Side-chain changes in a minibinder against a UmuC domain-containing protein

The binder covers a surface where helices, strands and loops meet on a UmuC domain-containing protein from Bacteroidota. Aromatic and aliphatic side chains lie there among serines and asparagines. The 88-residue binder engages them mainly through its first helix, with support from its fourth.

Target sequence: MIALADCNNFYASCERVFRPELCNKPVLVLSNNDGCVIARSNEAKALGIKMGVPAFKIKDIIHNNNVNVFSSNFTLYGDMSNRVMSIYADECNAIEIYSIDEAFINMSGIANLEEKAVSIRNKVKTWTGIPVSIGVSKTKNISKNCKSYS

Starting binder sequence: RKKEFLIALAKIFVNLFVKIYLGGKEAKEAMEEFEKLAKKNGDRFDAEEFVKYLRKKAKDKKKDEAFENDLKQLKKLLDLLLQRAKKQ

A model of the two together, with the target as the first chain:
Amino acid sequence: MIALADCNNFYASCERVFRPELCNKPVLVLSNNDGCVIARSNEAKALGIKMGVPAFKIKDIIHNNNVNVFSSNFTLYGDMSNRVMSIYADECNAIEIYSIDEAFINMSGIANLEEKAVSIRNKVKTWTGIPVSIGVSKTKNISKNCKSYS
Amino acid sequence: RKKEFLIALAKIFVNLFVKIYLGGKEAKEAMEEFEKLAKKNGDRFDAEEFVKYLRKKAKDKKKDEAFENDLKQLKKLLDLLLQRAKKQ
Repeated sequence: MIALADCNNFYASCERVFRPELCNKPVLVLSNNDGCVIARSNEAKALGIKMGVPAFKIKDIIHNNNVNVFSSNFTLYGDMSNRVMSIYADECNAIEIYSIDEAFINMSGIANLEEKAVSIRNKVKTWTGIPVSIGVSKTKNISKNCKSYS
Repeated sequence: RKKEFLIALAKIFVNLFVKIYLGGKEAKEAMEEFEKLAKKNGDRFDAEEFVKYLRKKAKDKKKDEAFENDLKQLKKLLDLLLQRAKKQ
């Protein structure tokens, strides 16, 4: 059995870890290259803010809705990704890291897959503050169509 | 297993850096170059060579203090992770 683990709105979630006042607030993270949106919290998505848009084109939306805007923080995002991936690697037989915030987890030989997936999700949230979703499937192609925990 | 994990972490840090500082096409090319250098050199991967490549890919006006600091940190991370992978 293979699980697909991904972090919910990873860069935005990282910025919230040490800023509890940002809970349930719209958050944007911008590319340091060109000031375009590279991550959005769900609240920012709900305002219609699109991925890739230059922040200067949406300054009225940002101002009128008190959107919290951050430039990218390489050290923070790298550290948090390492912490999350290390938890996956310690908890399961094998891990295949797909991106900064996505991994496939080999859960073969684990007695209760549902309980293990919930345990991993809770451990990641407790130890790092990062919310993750874990879907379990027989193959990588359909792991997102199975029950997920976020 | 441990060696493969450390190499995967190195790829993650490269991917993060290029997503932050390069455009989409240049980021993809940089990931391909990282994989090529890792295959070509095997355990002898040279982080300085790759850092020089990244510096060439970035536009001159985007090589500010934050870029250089994060690039230096990326080099340290690649050196550390790949040296640990050799010991495994």

All structures and outcomes come from computational prediction of the interface, and none is measured in the laboratory. Each design modifies the template, meaning the best binder so far, and is compared with it. Arrows always denote changes in the binder.

Design 1 is Ala8→Glu + Phe17→His + Lys19→Arg + Lys62→Asp. The original residues touch target Ile97, Phe74, Tyr11 and Asn33, respectively. Predicted binding is weaker. The binder cannot be placed reliably, and no single change can be blamed.

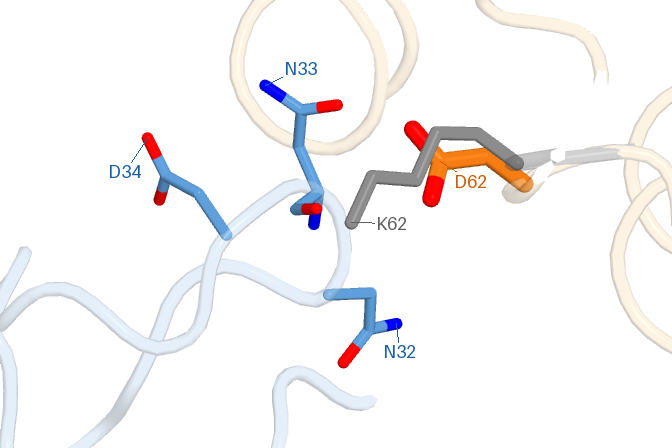
Lys62→Asp overlaid on the template pose, with the old side chain gray, the new one orange, and target Asn32, Asn33 and Asp34 blue. These views use one predicted model apiece and draw its polar contacts as dashes; the description keeps to bonds found in a majority of the models.

Design 2, Arg1→His, alters the terminal residue, which grazes target Asn93. Predicted affinity is essentially unchanged, and the template stays. Histidine finds no lasting partner, suggesting that the original contact matters little.

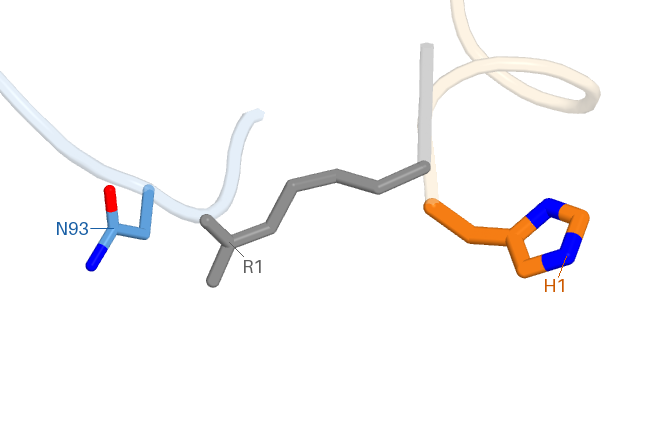
Arg1→His beside target Asn93.

Design 3, Phe5→Leu, replaces a first-helix ring nestled among target Met85, Ala89, Ile95 and Ile97. The modelled interaction gets weaker. No dependable pose emerges; leucine may be too small to fill this hydrophobic patch.

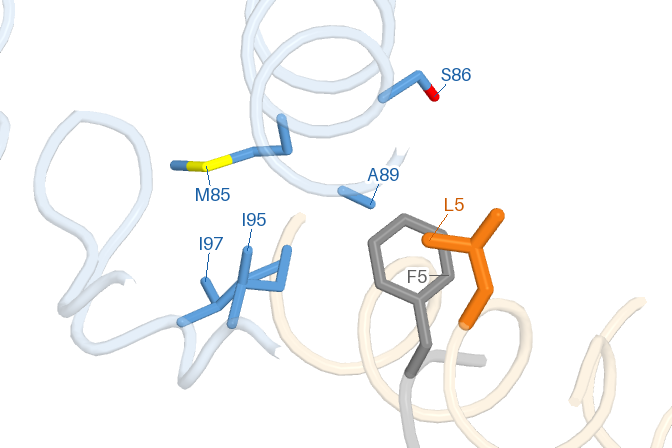
Phe5→Leu with target Met85, Ala89, Ile95 and Ile97.

Design 4, Tyr21→Ile, removes a side chain that lies against target Asn32 and hydrogen-bonds to it. This is a poorer predicted binder. Its placement is uncertain, but isoleucine's side chain cannot supply that bond, which may explain the loss.

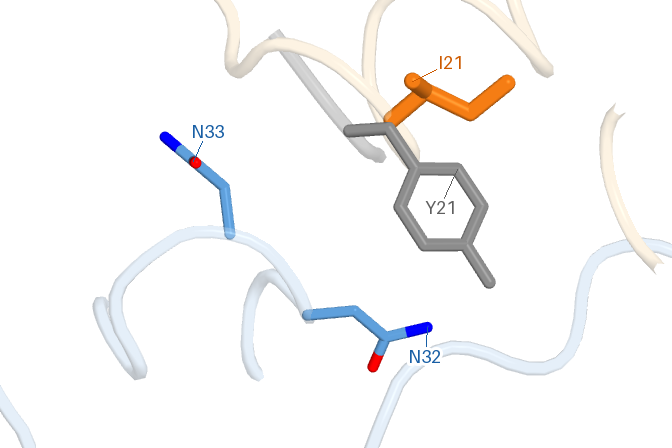
Tyr21→Ile overlaid on the template pose near target Asn32 and Asn33.

Design 5, Ile12→Ala, trims a residue midway along the first helix that contacts target Ile97, Ser99 and Ile100. Predicted binding is much stronger, and this becomes the template. Alanine keeps only the Ile100 contact. Hydrogen bonds to target Asn33 now come from the backbone of binder Tyr21 and Leu22 instead of from Ile20 and Lys62. The smaller side chain probably lets the helix settle more comfortably.

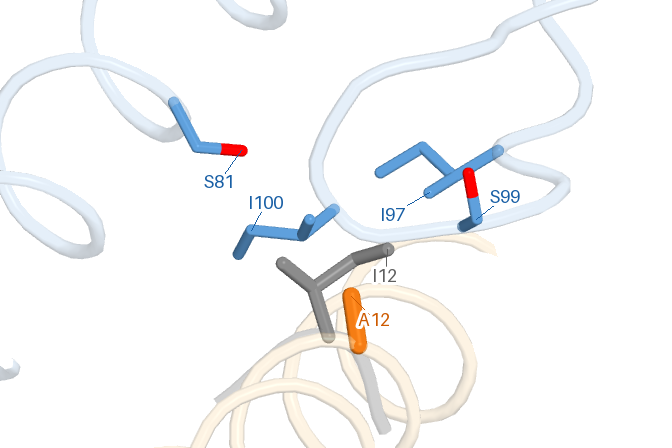
Ile12→Ala with target Ser81, Ile97, Ser99 and Ile100.

Design 6 is Arg1→Glu + Leu16→Val + Gln73→Trp + Leu74→Ile. In the template, Arg1 forms a salt bridge with target Asp90, and Leu16 sits among target Tyr11, Phe74, Tyr77 and Ile100. The other two touch target Phe74, with Gln73 also bonding to Thr75. Predicted affinity is much lower, with no reliable pose. Charge repulsion and lost packing are both plausible causes.

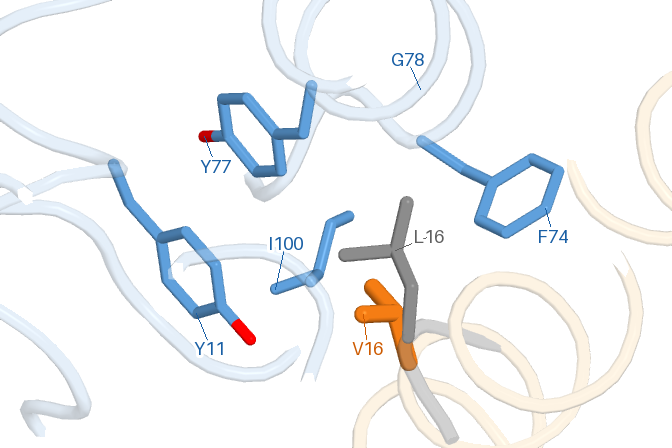
Leu16→Val with target Tyr11, Phe74, Tyr77 and Ile100.

Design 7 is Ile20→Val + Lys61→Thr. Ile20 rests against target Asn32, Ser72 and Phe74, while Lys61, in a loop, brushes target Asn33. The pair is predicted to diminish binding sharply, and the binder's position is unresolved. Shortening the well-packed isoleucine may be responsible, though it is not tested alone.

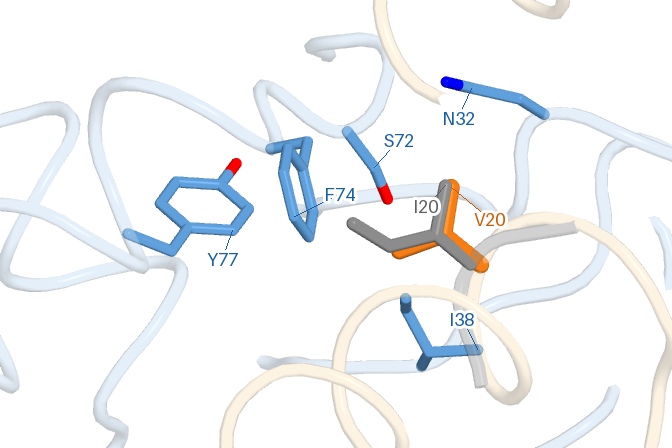
Ile20→Val overlaid on the template pose near target Asn32, Ile38, Ser72 and Phe74.

Design 8, Phe13→Gln + Tyr21→Asn, replaces rings that contact target Gly78 and Asn32, respectively. The modelled interaction gets stronger, and both changes are carried forward. Gln13 hydrogen-bonds to the Gly78 backbone, and Asn21 preserves the bond to Asn32. Amides seem suited to these polar partners, although their separate contributions are unknown.

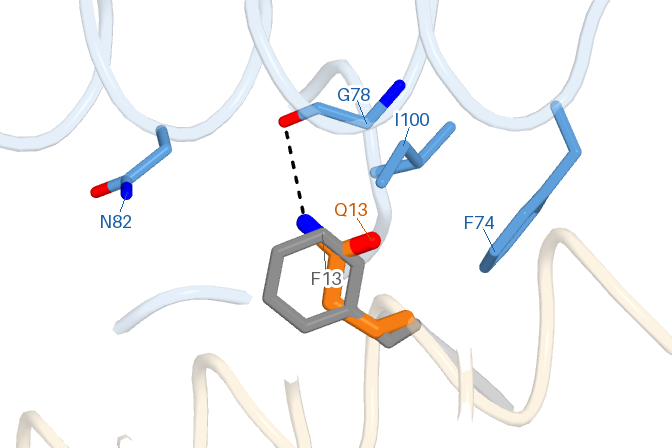
Phe13→Gln with target Phe74, Gly78, Asn82 and Ile100.

Design 9 is Leu9→Gln + Leu16→Tyr + Phe17→Leu + Lys62→Pro. Leu9 contacts target Asn82, Met85 and Ile97, Leu16 and Phe17 share target Phe74, and Lys62 bonds to the backbone of target Asn32. The result is a far poorer predicted binder. Its contacts cannot be trusted, but disturbing several hydrophobic positions together is a likely cost.

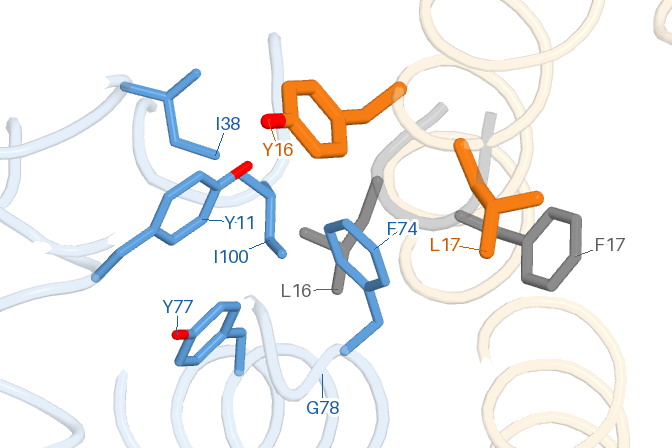
Leu16→Tyr + Phe17→Leu with target Tyr11, Phe74, Tyr77 and Ile100.

Design 10, Met31→Lys, affects a second-helix residue with no persistent target contact. Predicted binding is weaker. Lysine also lacks a steady partner, so the contacts do not explain the result.

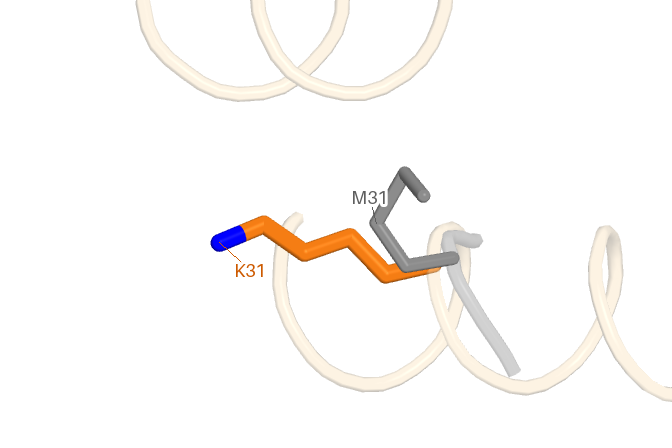
Met31→Lys, with no target residue close enough to show.

Design 11, Ala12→Gly, removes the methyl group resting on target Ile100. Predicted affinity is lower. Glycine only skims the surface, and binder Phe5 loses contact with target Ile97. Alanine thus outperforms both isoleucine and glycine, perhaps because it packs without crowding and favors a helix.

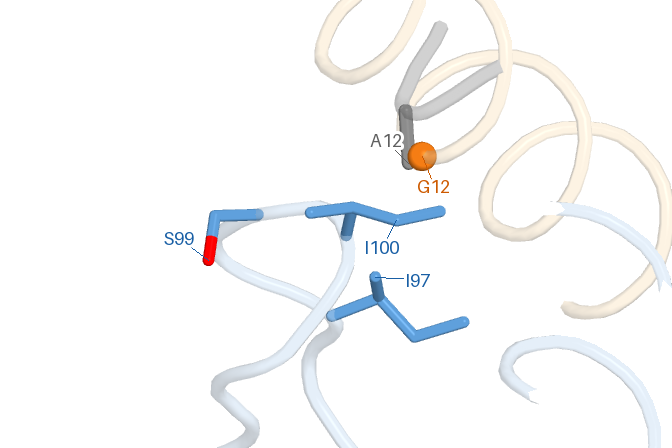
Ala12→Gly with target Ile97, Ser99 and Ile100.

Design 12 is Leu9→Trp + Gly23→Val. Leu9 lies against target Asn82, Met85 and Ile97, and the loop glycine just reaches target Asn33. The modelled interaction gets much weaker. Valine contacts Asn33, but tryptophan loses Asn82, and binder Phe5 parts from Met85. Added bulk at either site may displace the helix.

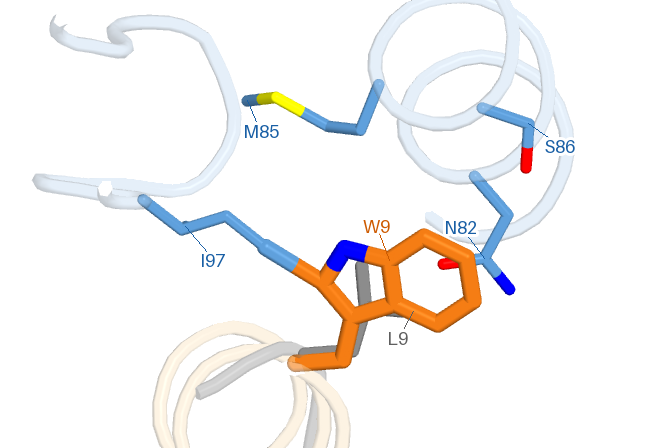
Leu9→Trp with target Asn82, Met85, Ser86 and Ile97.

Design 13, Phe5→Tyr + Phe17→Val, alters the rings facing the target's Met85 patch and Phe74, respectively. Predicted binding is far weaker, and no convincing arrangement is found. A hydroxyl in a nonpolar patch could be costly, as could valine's shorter reach.

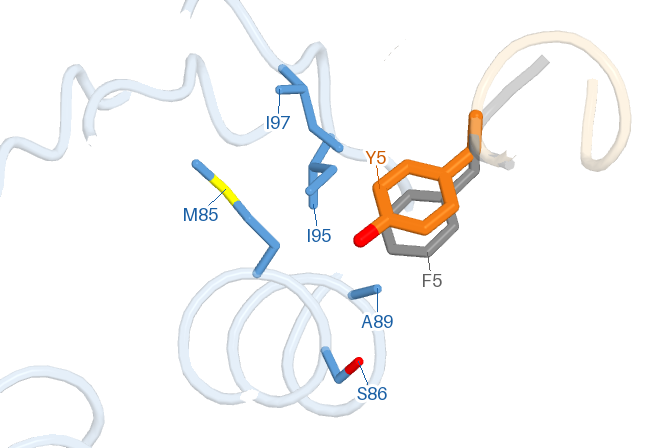
Phe5→Tyr overlaid on the template pose near target Met85, Ala89, Ile95 and Ile97.

Design 14 is Gln13→Ser + Lys19→Asn. Gln13 bonds to the backbone of target Gly78, and Lys19 lightly touches target Ser31. Predicted affinity is about the same, so neither change is kept. Serine grazes target Phe74 and Ile100, Asn19 has no regular partner, and binder Arg1 gains a bond to target Ser86. The Gly78 bond appears dispensable here.

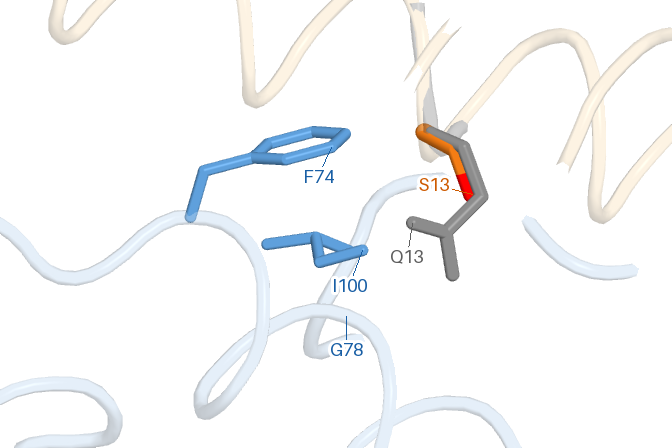
Gln13→Ser with target Phe74, Gly78 and Ile100.

Design 15, Leu16→Phe, enlarges the residue among target Tyr11, Phe74, Tyr77 and Ile100. This is predicted to diminish binding greatly. The ring keeps those neighbors, but binder Leu9, Ala12 and Ile20 lose contact with target Met85, Ile100 and Tyr11, respectively. Phenylalanine probably props the helix away from the surface.

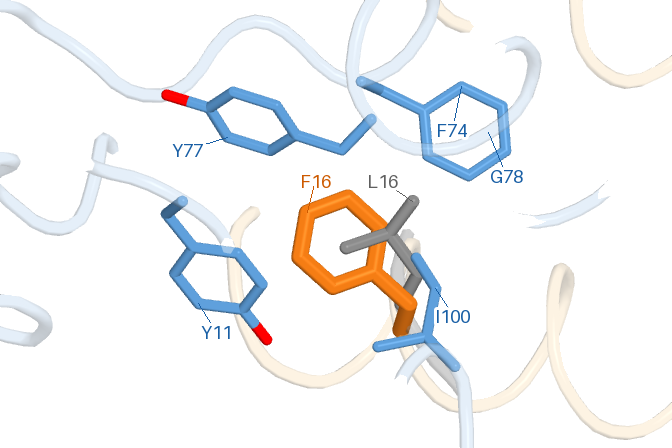
Leu16→Phe with target Tyr11, Phe74, Tyr77 and Ile100.

Design 16, Asp70→Leu + Gln73→Leu, replaces fourth-helix residues that touch target Phe74 and, for Gln73, Thr75. It is a much poorer predicted binder, without a well-defined pose. This flank may need some polarity, although the two changes cannot be separated.

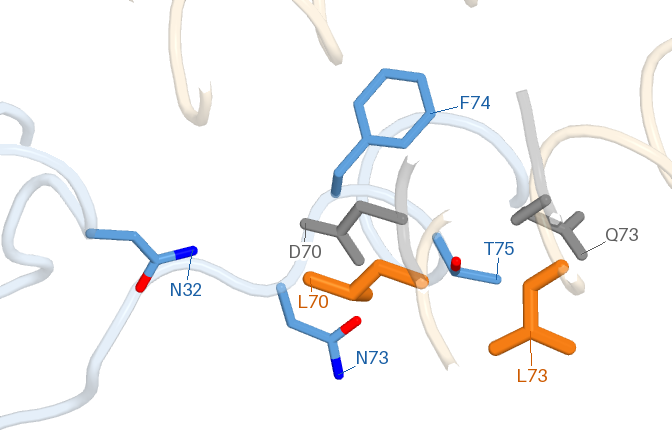
Asp70→Leu + Gln73→Leu with target Asn32, Asn73, Phe74 and Thr75.

Design 17 is Ala8→Gly + Lys19→Glu + Leu77→Asn + Arg84→Gln. Ala8 contacts target Ile97, Lys19 brushes target Ser31, Leu77 meets target Phe74, and Arg84 has no steady partner. The set is predicted to boost binding and enters the template. Glu19 hydrogen-bonds to target Tyr11, while the other new residues make little or no contact. Binder Lys11 gains packing against target Tyr98, and binder Asn15 meets target Ser99 and bonds to the Ile100 backbone. These additions may explain the gain, but no change is isolated.

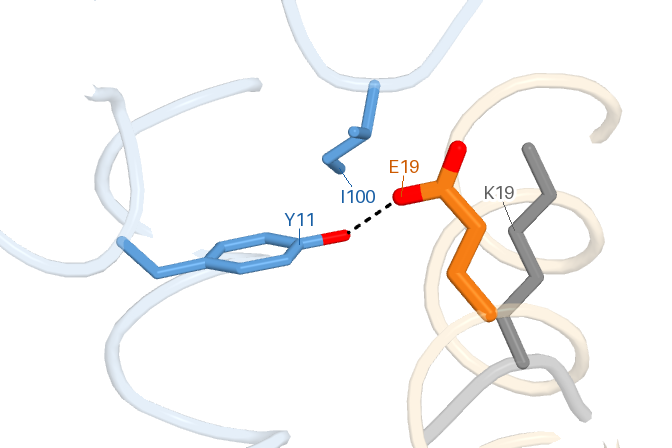
Lys19→Glu with target Tyr11 and Ile100.

Design 18 is Lys11→Arg + Ile20→Met + Asn21→His + Gln73→Ala. Lys11 and Asn21 hydrogen-bond to target Tyr98 and Asn32, respectively. Ile20 touches target Tyr11, Ile38, Ser72 and Phe74, sharing the last with Gln73. The modelled interaction gets weaker. Arginine bonds to the backbone of target Ile97 instead, methionine loses Tyr11 and Ile38, histidine touches Asn32 without bonding, and alanine retains Phe74. Lost packing and lost bonding may both contribute.

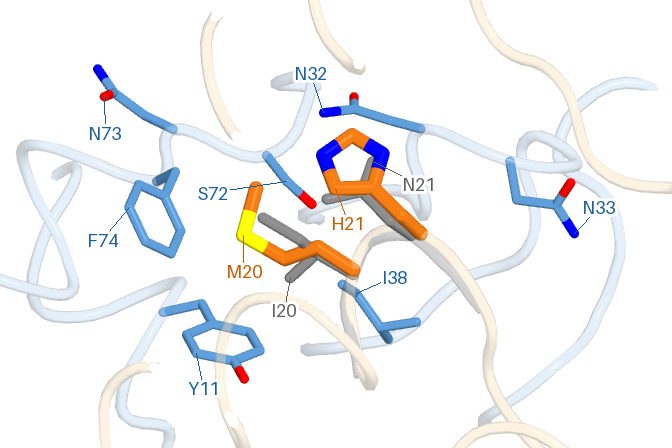
Ile20→Met + Asn21→His with target Tyr11, Asn32, Ile38, Ser72 and Phe74.

Design 17 is the best overall, with much higher predicted affinity than the starting binder and a confidently modelled interface. It carries Ala8→Gly + Ile12→Ala + Phe13→Gln + Lys19→Glu + Tyr21→Asn + Leu77→Asn + Arg84→Gln.

Final binder sequence: RKKEFLIGLAKAQVNLFVEINLGGKEAKEAMEEFEKLAKKNGDRFDAEEFVKYLRKKAKDKKKDEAFENDLKQLKKNLDLLLQQAKKQ

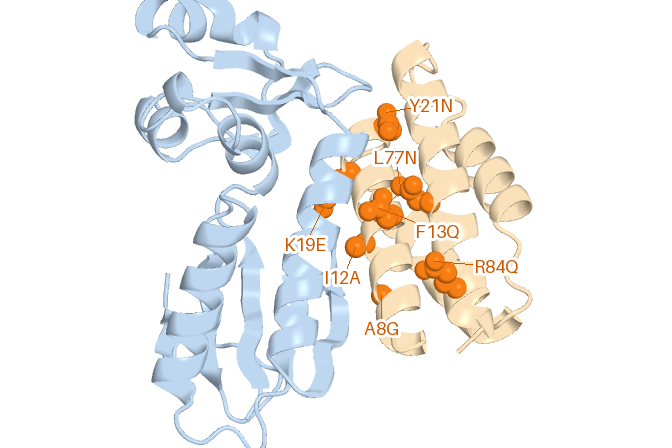
The final complex, with the target pale blue, the binder pale orange and side chains that differ from the start as orange spheres.

The predictions favor a first helix with closely sized hydrophobic side chains: Phe5 against target Met85, Ala89, Ile95 and Ile97, Leu9 beside it, Leu16 among the target's aromatic rings, and Ile20 against target Ile38 and Phe74. Alanine at binder position 12 gives the clearest individual gain. Binder Phe17, Asp70, Gln73 and Leu74 complete the packing around target Phe74.

Around this core, the predictions favor polar groups, such as a hydrogen-bonding side chain at position 21 for target Asn32 and glutamate at 19 for target Tyr11, though this evidence comes largely from combined changes. Position 13 appears to accept glutamine or serine. Single changes argue against leucine at 5, isoleucine or glycine at 12, phenylalanine at 16, isoleucine at 21 and lysine at 31. Combined changes also caution against tryptophan at 9, replacing Phe17 or Ile20, and placing leucine at both 70 and 73.